Researcher: The target is an acyl carrier protein from Nocardioides.

Target sequence: MTENGRERIERILVQEWSELLPEATVEPSSNIFALGAHSLMIGRIASRCRARHGIDLEFAAFFELPVIRDLARSAAERAAAS

Starting nanobody, numbered sequentially like the target: QVQLVESGGGLVQPRGSLRLSCAASGFLANLIFASWYRQAPGKEREMVSTILISKGIANYSDSVKGRFTISRDNAKNTVYLHMNSLKPEDTAVYYCNAERDNYSPWGQGTQVTVSS

The predicted pose of the binder on its target:
Amino acid sequence: MTENGRERIERILVQEWSELLPEATVEPSSNIFALGAHSLMIGRIASRCRARHGIDLEFAAFFELPVIRDLARSAAERAAAS
Amino acid sequence: QVQLVESGGGLVQPRGSLRLSCAASGFLANLIFASWYRQAPGKEREMVSTILISKGIANYSDSVKGRFTISRDNAKNTVYLHMNSLKPEDTAVYYCNAERDNYSPWGQGTQVTVSS
């Protein structure tokens, strides 16, 4: 794992959530459920991360780590370990 | 379609406890996740807690973490919010929201008032 990997995934998640929630202010500290995320949005974010960026995110992980920065850190650690 | 009815609100003293219930009209197992939100007068509705129904994985806002617990009972088709160590700033109308395939109906809310 590198800080660049974590920072990259964090930036991607903020970008992708901002596209789905254009009226919200999305930041690395944001909790997606506080922003009003629903299951179809979560599914779309996971799909886009895989297709556009090569990032694999489990659906349940969004519930375990609802804060974008925390999810990004976990995802970066998993990618480095594989 | 799912209908939700909240209950269990009331007037309580600081450091007291309450249990809120959210009864679903359909099978709880058909939902993807459920949430509790609250809205105090003059403030925006804010997230309190969310639970993934299939796995029971819960999360909480920072303001309630360690004091509140969300749970579900599929046999009773009910989601609960166990509130402990209540503070005056917890005073609000509490709403249950359940999510299924981008459809997220709201209940009518239940008032929780924590005396100062």

Modeller: All structures and changes in binding described here are predicted, not measured.

Researcher: The binder's Ala34 in CDR1 has no steady target contact, and its Lys55 in CDR2 only grazes target Ala60. Is the binder predicted to be weaker or stronger with A34V and K55R?

Modeller: Stronger, so this becomes the parent. Val34 makes no steady contact, Arg55 still grazes Ala60, and the binder loses some packing on target His38 and Leu40. The contacts don't explain the gain, and neither swap can be credited alone.

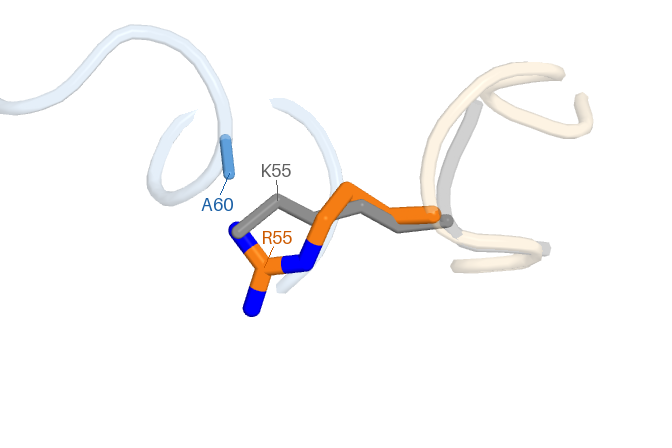
K55R beside target Ala60, with the old side chain gray, the new one orange and target residues blue. In every panel, a dashed line is a polar contact in that particular model; a bond that most other predictions lack is treated as absent in the text.

Researcher: Binder Thr50 in CDR2 rests on target Phe33 and Phe63, while Glu99 in CDR3 hydrogen-bonds to target Ser39. Do T50K and E99L bring stronger predicted binding than the parent's?

Modeller: No, it weakens greatly, and no reliable pose emerges. Lysine may bring an unwelcome charge against aromatic rings, and leucine's side chain cannot hydrogen-bond. Either could be responsible.

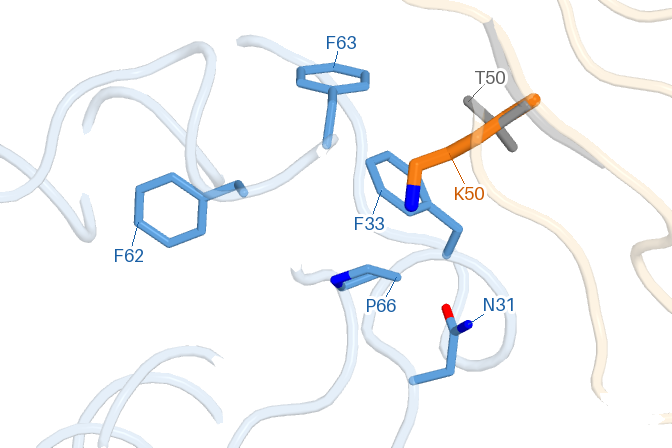
T50K laid onto the parent's pose, near target Phe33, Phe63 and Pro66.

Researcher: E99N alone replaces that same partner of target Ser39. Is this variant expected to be a stronger binder?

Modeller: Yes, and it becomes the parent. Asn99 touches target His38 and hydrogen-bonds to both the side chain and backbone of Ser39. The binder's Asp101 backbone also gains a bond to Ser39, and its framework Tyr37 bonds to the target's Phe33 backbone. A shorter, neutral amide probably lets the neighbouring groups settle closer.

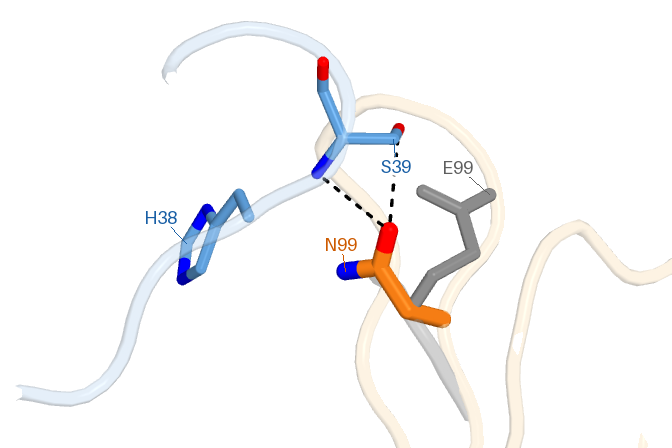
E99N with target His38 and Ser39.

Researcher: The binder's own Phe33, in CDR1, sits against target Phe33, His38, Ser39 and Phe63. Its Ile57 in CDR2 touches target Phe63 and Glu64. Weaker or stronger with F33K and I57V?

Modeller: Predicted to be far weaker, with no dependable pose. Trading a central ring for a charge is the likelier cause, though the shorter valine may contribute.

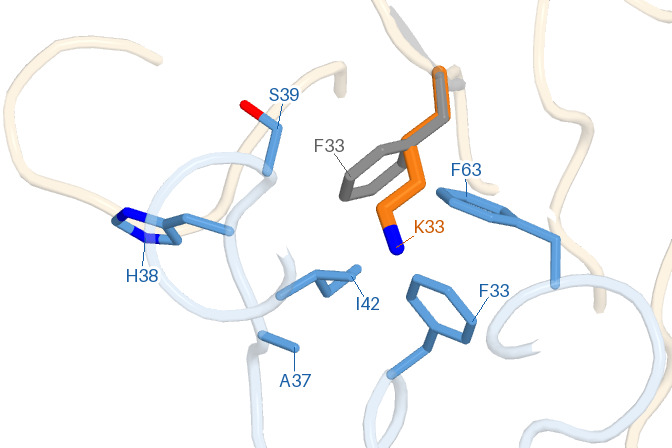
F33K laid onto the parent's pose, among target Phe33, His38, Ser39 and Phe63.

Researcher: Binder Ile32 in CDR1 touches target Ser39 and Phe59, and Asn99 has its bonds to Ser39. Do I32L and N99T strengthen predicted binding?

Modeller: No, it weakens sharply. Leu32 loses Phe59, Thr99 keeps only the His38 contact, and the bonds from binder Tyr37 and Asp101 disappear. Both swaps shed contacts, so both may matter.

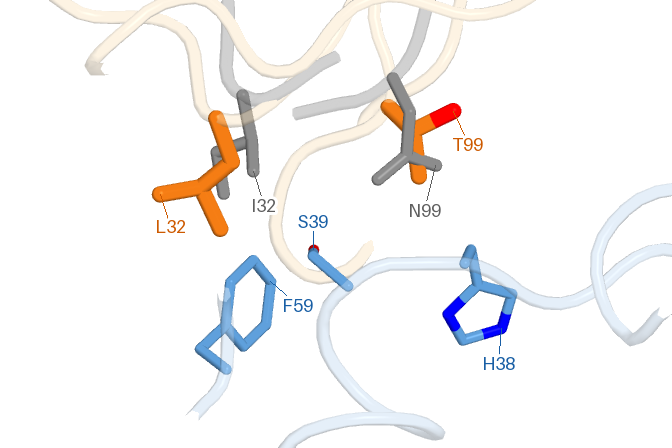
N99T and I32L with target His38, Ser39 and Phe59.

Researcher: Binder Asn59 in CDR2 lies against target Phe33 and Pro66 and hydrogen-bonds to the Phe63 backbone. Asp101 in CDR3 touches target Leu40 and bonds to Ser39 through its backbone. Is the N59H, D101L variant a stronger binder?

Modeller: No, it is predicted to be much weaker, and its placement is uncertain. Histidine may fit poorly where the amide bonded, but this pair cannot separate the two effects.

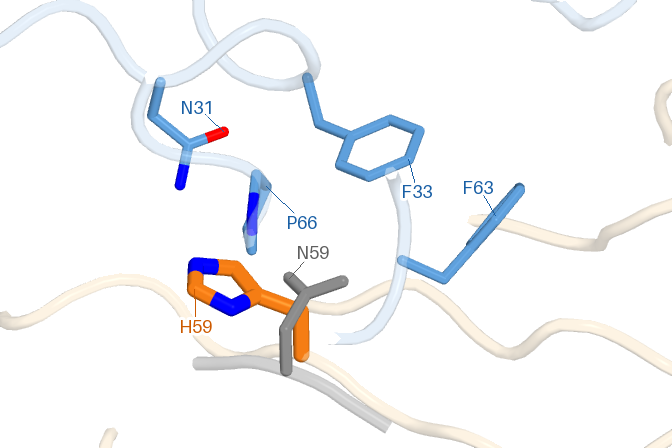
N59H near target Asn31, Phe33, Phe63 and Pro66.

Researcher: N59T alone changes that partner of the target's Phe63 backbone. Weaker or stronger?

Modeller: Far weaker, by prediction. Thr59 still touches target Phe33 and Pro66 but misses the backbone bond, and the bonds from binder Tyr37 and Asn99 go too. A new salt bridge from binder Arg55 to target Glu64 doesn't compensate. Asparagine's amide seems to help align the whole interface.

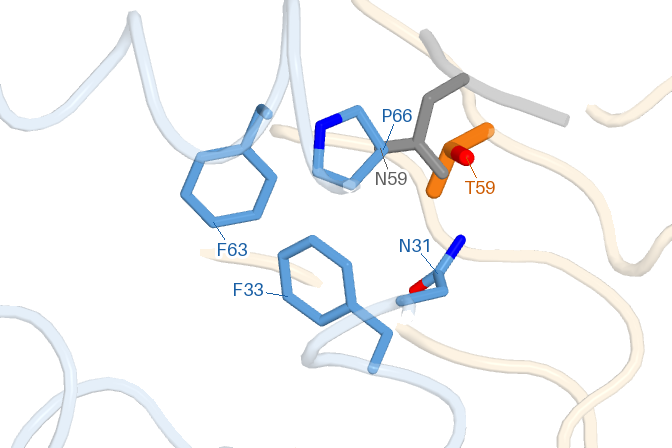
N59T near target Asn31, Phe33, Phe63 and Pro66.

Researcher: Binder Leu31 in CDR1 has no lasting contact with the target. Does L31F bring stronger predicted binding?

Modeller: Yes, and it is carried forward as the parent. Phe31 makes no steady contact either, and binder Leu52 loses its contact with target Phe59. The ring might support the loop's shape, but the contacts offer no explanation.

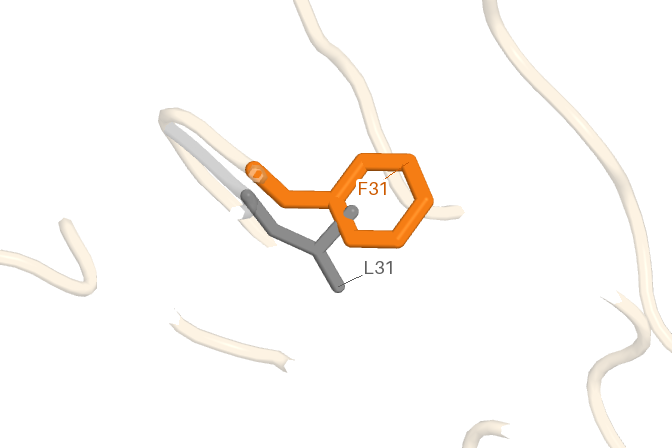
L31F, with no target residue close enough to be drawn.

Researcher: F33N replaces the binder's ring beside target Phe33, His38, Ser39 and Phe63, and R55K changes the residue brushing target Ala60. Is this variant a stronger binder?

Modeller: No, it is modelled as much weaker, and the pose shifts. Asn33 bonds to Ser39 and touches Phe63, and Lys55 forms a salt bridge with target Glu64. But binder Ile32, Tyr37 and Met47 each lose a contact. The new polar links probably cannot replace the ring's broad packing.

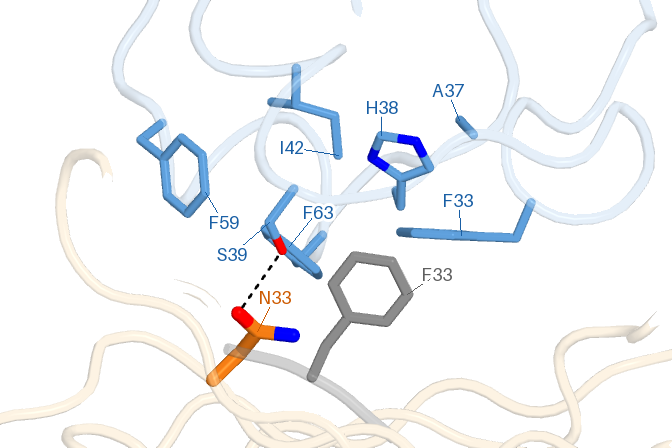
F33N among target Phe33, His38, Ser39, Phe59 and Phe63.

Researcher: F33Y adds a hydroxyl to that same binder ring. Weaker or stronger?

Modeller: Weaker in the prediction, though less dramatically. Tyr33 keeps the ring's contacts and adds a hydrogen bond to the target's Ala37 backbone. Burying the hydroxyl may cost more than that bond returns.

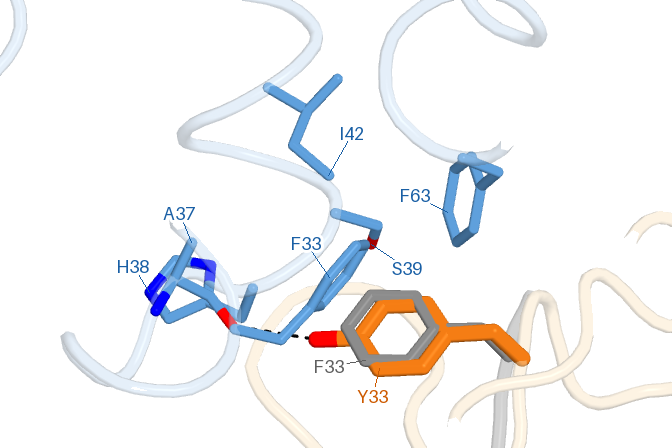
F33Y among target Phe33, Ala37, His38, Ser39 and Phe63.

Researcher: In this parent, binder Asp101 touches target Leu40, and its backbone bonds to His38 and Ser39. Neighbouring Asn102 rests on His38. Do D101N and N102D strengthen predicted binding?

Modeller: No, it roughly matches the parent, which stays. Asn101 keeps both backbone bonds but leaves Leu40, while Asp102 just brushes His38 and Leu40. The backbone appears to matter more here than the side chains.

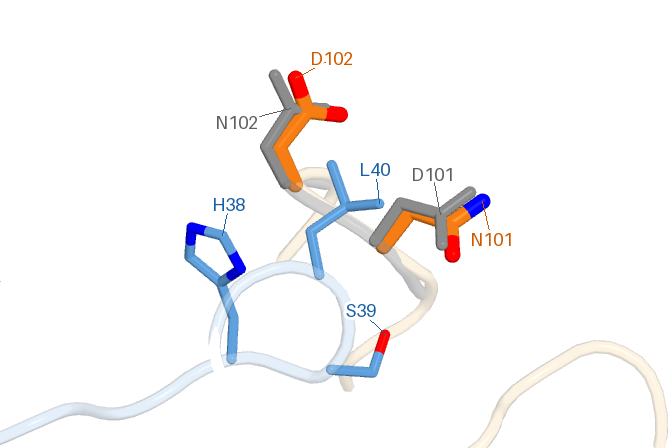
D101N and N102D with target His38, Ser39 and Leu40.

Researcher: T50R replaces the binder's threonine against target Phe33 and Phe63. Is this variant a stronger binder?

Modeller: No, it is computed to be far weaker. Arg50 touches both rings, but binder Phe33 loses target His38, and binder Tyr37 and Met47 lose target Phe33. The long, charged side chain probably pushes its neighbours away from the target.

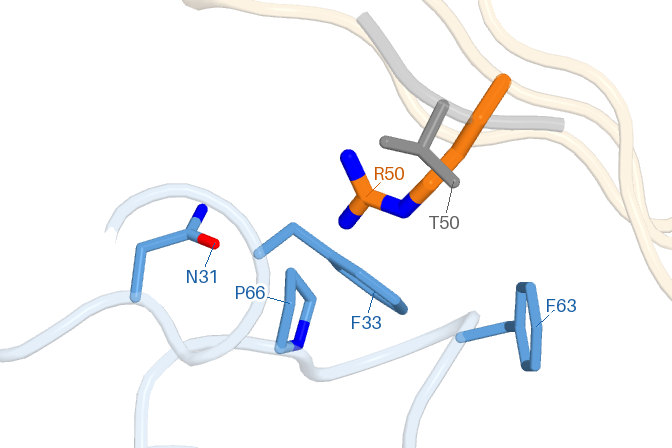
T50R near target Asn31, Phe33, Phe63 and Pro66.

Researcher: T50S trims the threonine touching those two target rings. Weaker or stronger?

Modeller: Predicted to be far weaker. Ser50 retains target Phe33 but loses Phe63. Threonine's methyl seems to complete a snug fit, which would explain why both larger and smaller residues fare badly.

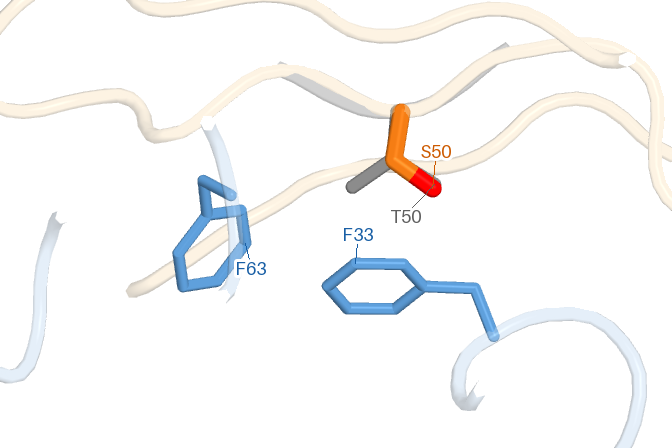
T50S with target Phe33 and Phe63.

Researcher: D101G removes the binder side chain lying on target Leu40. Does predicted binding strengthen?

Modeller: No, it is about level, and the parent stays. Gly101 keeps the backbone bond to target Ser39, though it loses His38 and Leu40. That suggests the aspartate side chain is dispensable.

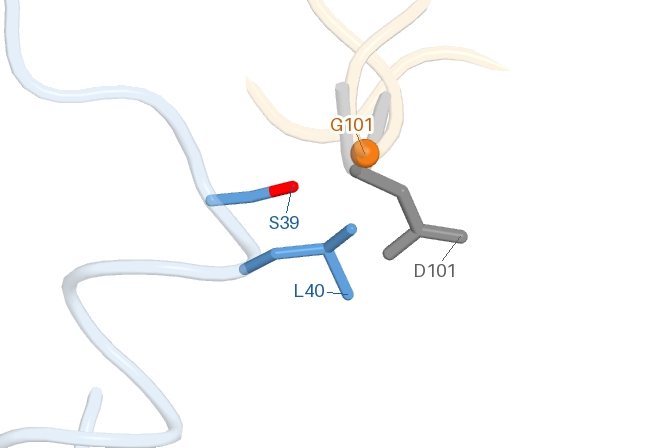
D101G with target Ser39 and Leu40.

Researcher: Binder Asn30 in CDR1 makes no steady contact, whereas Asn99 touches target His38 and bonds to Ser39. Is the N30D, N99H variant a stronger binder?

Modeller: No, the prediction is much weaker. Asp30 makes no steady contact, His99 only skims target Ala37 and His38, and binder Asp101 loses its bond to His38. Losing the Ser39 bonds is the plausible cause, though N30D is not tested separately.

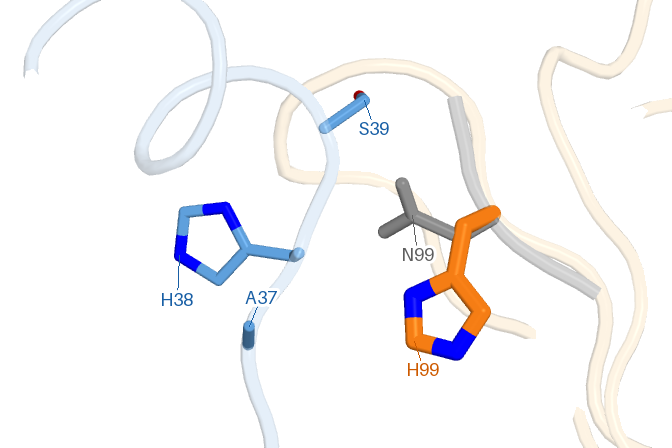
N99H near target Ala37, His38 and Ser39.

Researcher: N59V replaces the binder's amide beside target Phe33, Phe63 and Pro66. Weaker or stronger?

Modeller: Far weaker in the model, with no trustworthy pose. Valine's side chain cannot bond to the Phe63 backbone, consistent with this position needing a precisely placed polar group.

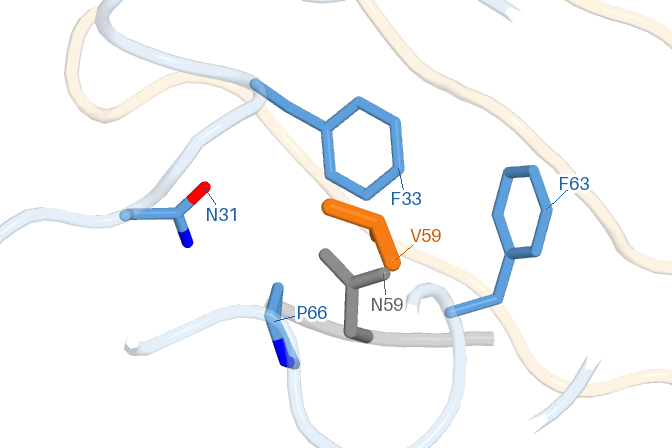
N59V near target Asn31, Phe33, Phe63 and Pro66.

Researcher: R55K and N99E restore two starting residues, where the binder grazes target Ala60 and bonds to Ser39. Do they bring stronger predicted binding?

Modeller: No, it weakens greatly. Lys55 still grazes Ala60 and Glu99 makes both Ser39 bonds, but binder Tyr37 loses its bond to target Phe33, and Asp101 its bond to His38. Together with E99N alone, this suggests that position 99 must also accommodate its neighbours, though Lys55 may share the blame.

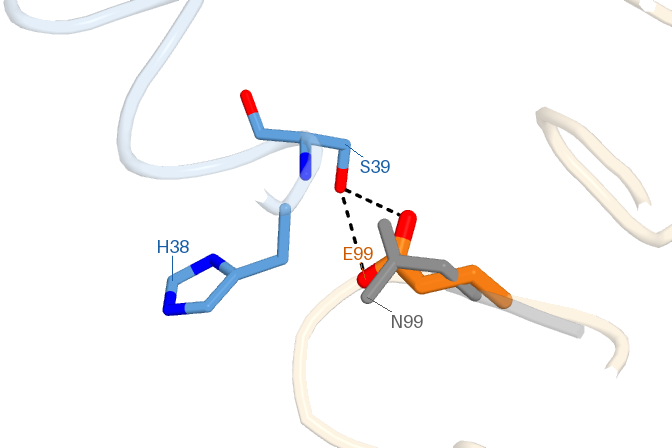
N99E with target His38 and Ser39.

Researcher: Which design comes out best?

Modeller: The one carrying L31F, A34V, K55R and E99N. It is predicted to bind far better than the start, with a confidently modelled interface.

Final sequence: QVQLVESGGGLVQPRGSLRLSCAASGFLANFIFVSWYRQAPGKEREMVSTILISRGIANYSDSVKGRFTISRDNAKNTVYLHMNSLKPEDTAVYYCNANRDNYSPWGQGTQVTVSS

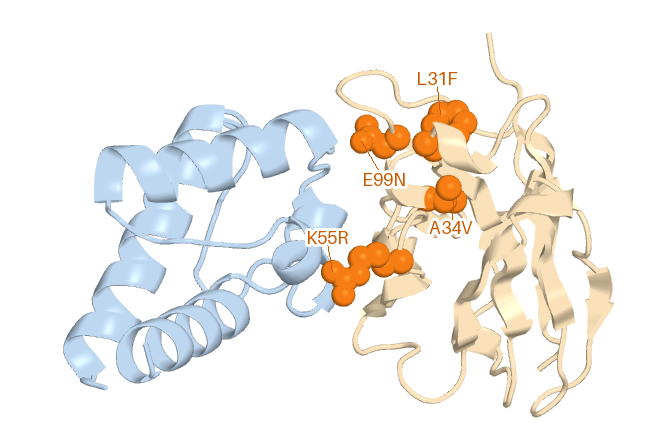
The final complex, with the target pale blue, the binder pale orange and the changed side chains as orange spheres.

Researcher: What does this target want from a binder?

Modeller: The predictions favor close, mostly nonpolar packing around target Phe33 and Phe63, supplied by binder Phe33 and Thr50 with Met47, Leu52 and Ile57 alongside. Binder Ile32 extends this to target Phe59. They also favor well-placed, neutral hydrogen-bonding groups: binder Asn59 and Tyr37 at the backbones of target Phe63 and Phe33, and Asn99 at target Ser39. Binder position 101 contributes mainly its backbone and tolerates different side chains. Phe31 and the Val34 and Arg55 pair are favored for reasons the contacts leave open.

The predictions argue against charge or added polarity at binder position 33, a larger or smaller residue at 50, and replacing the amides at 59 and 99. An extra hydrogen bond or salt bridge does not appear to make up for disturbing that fit.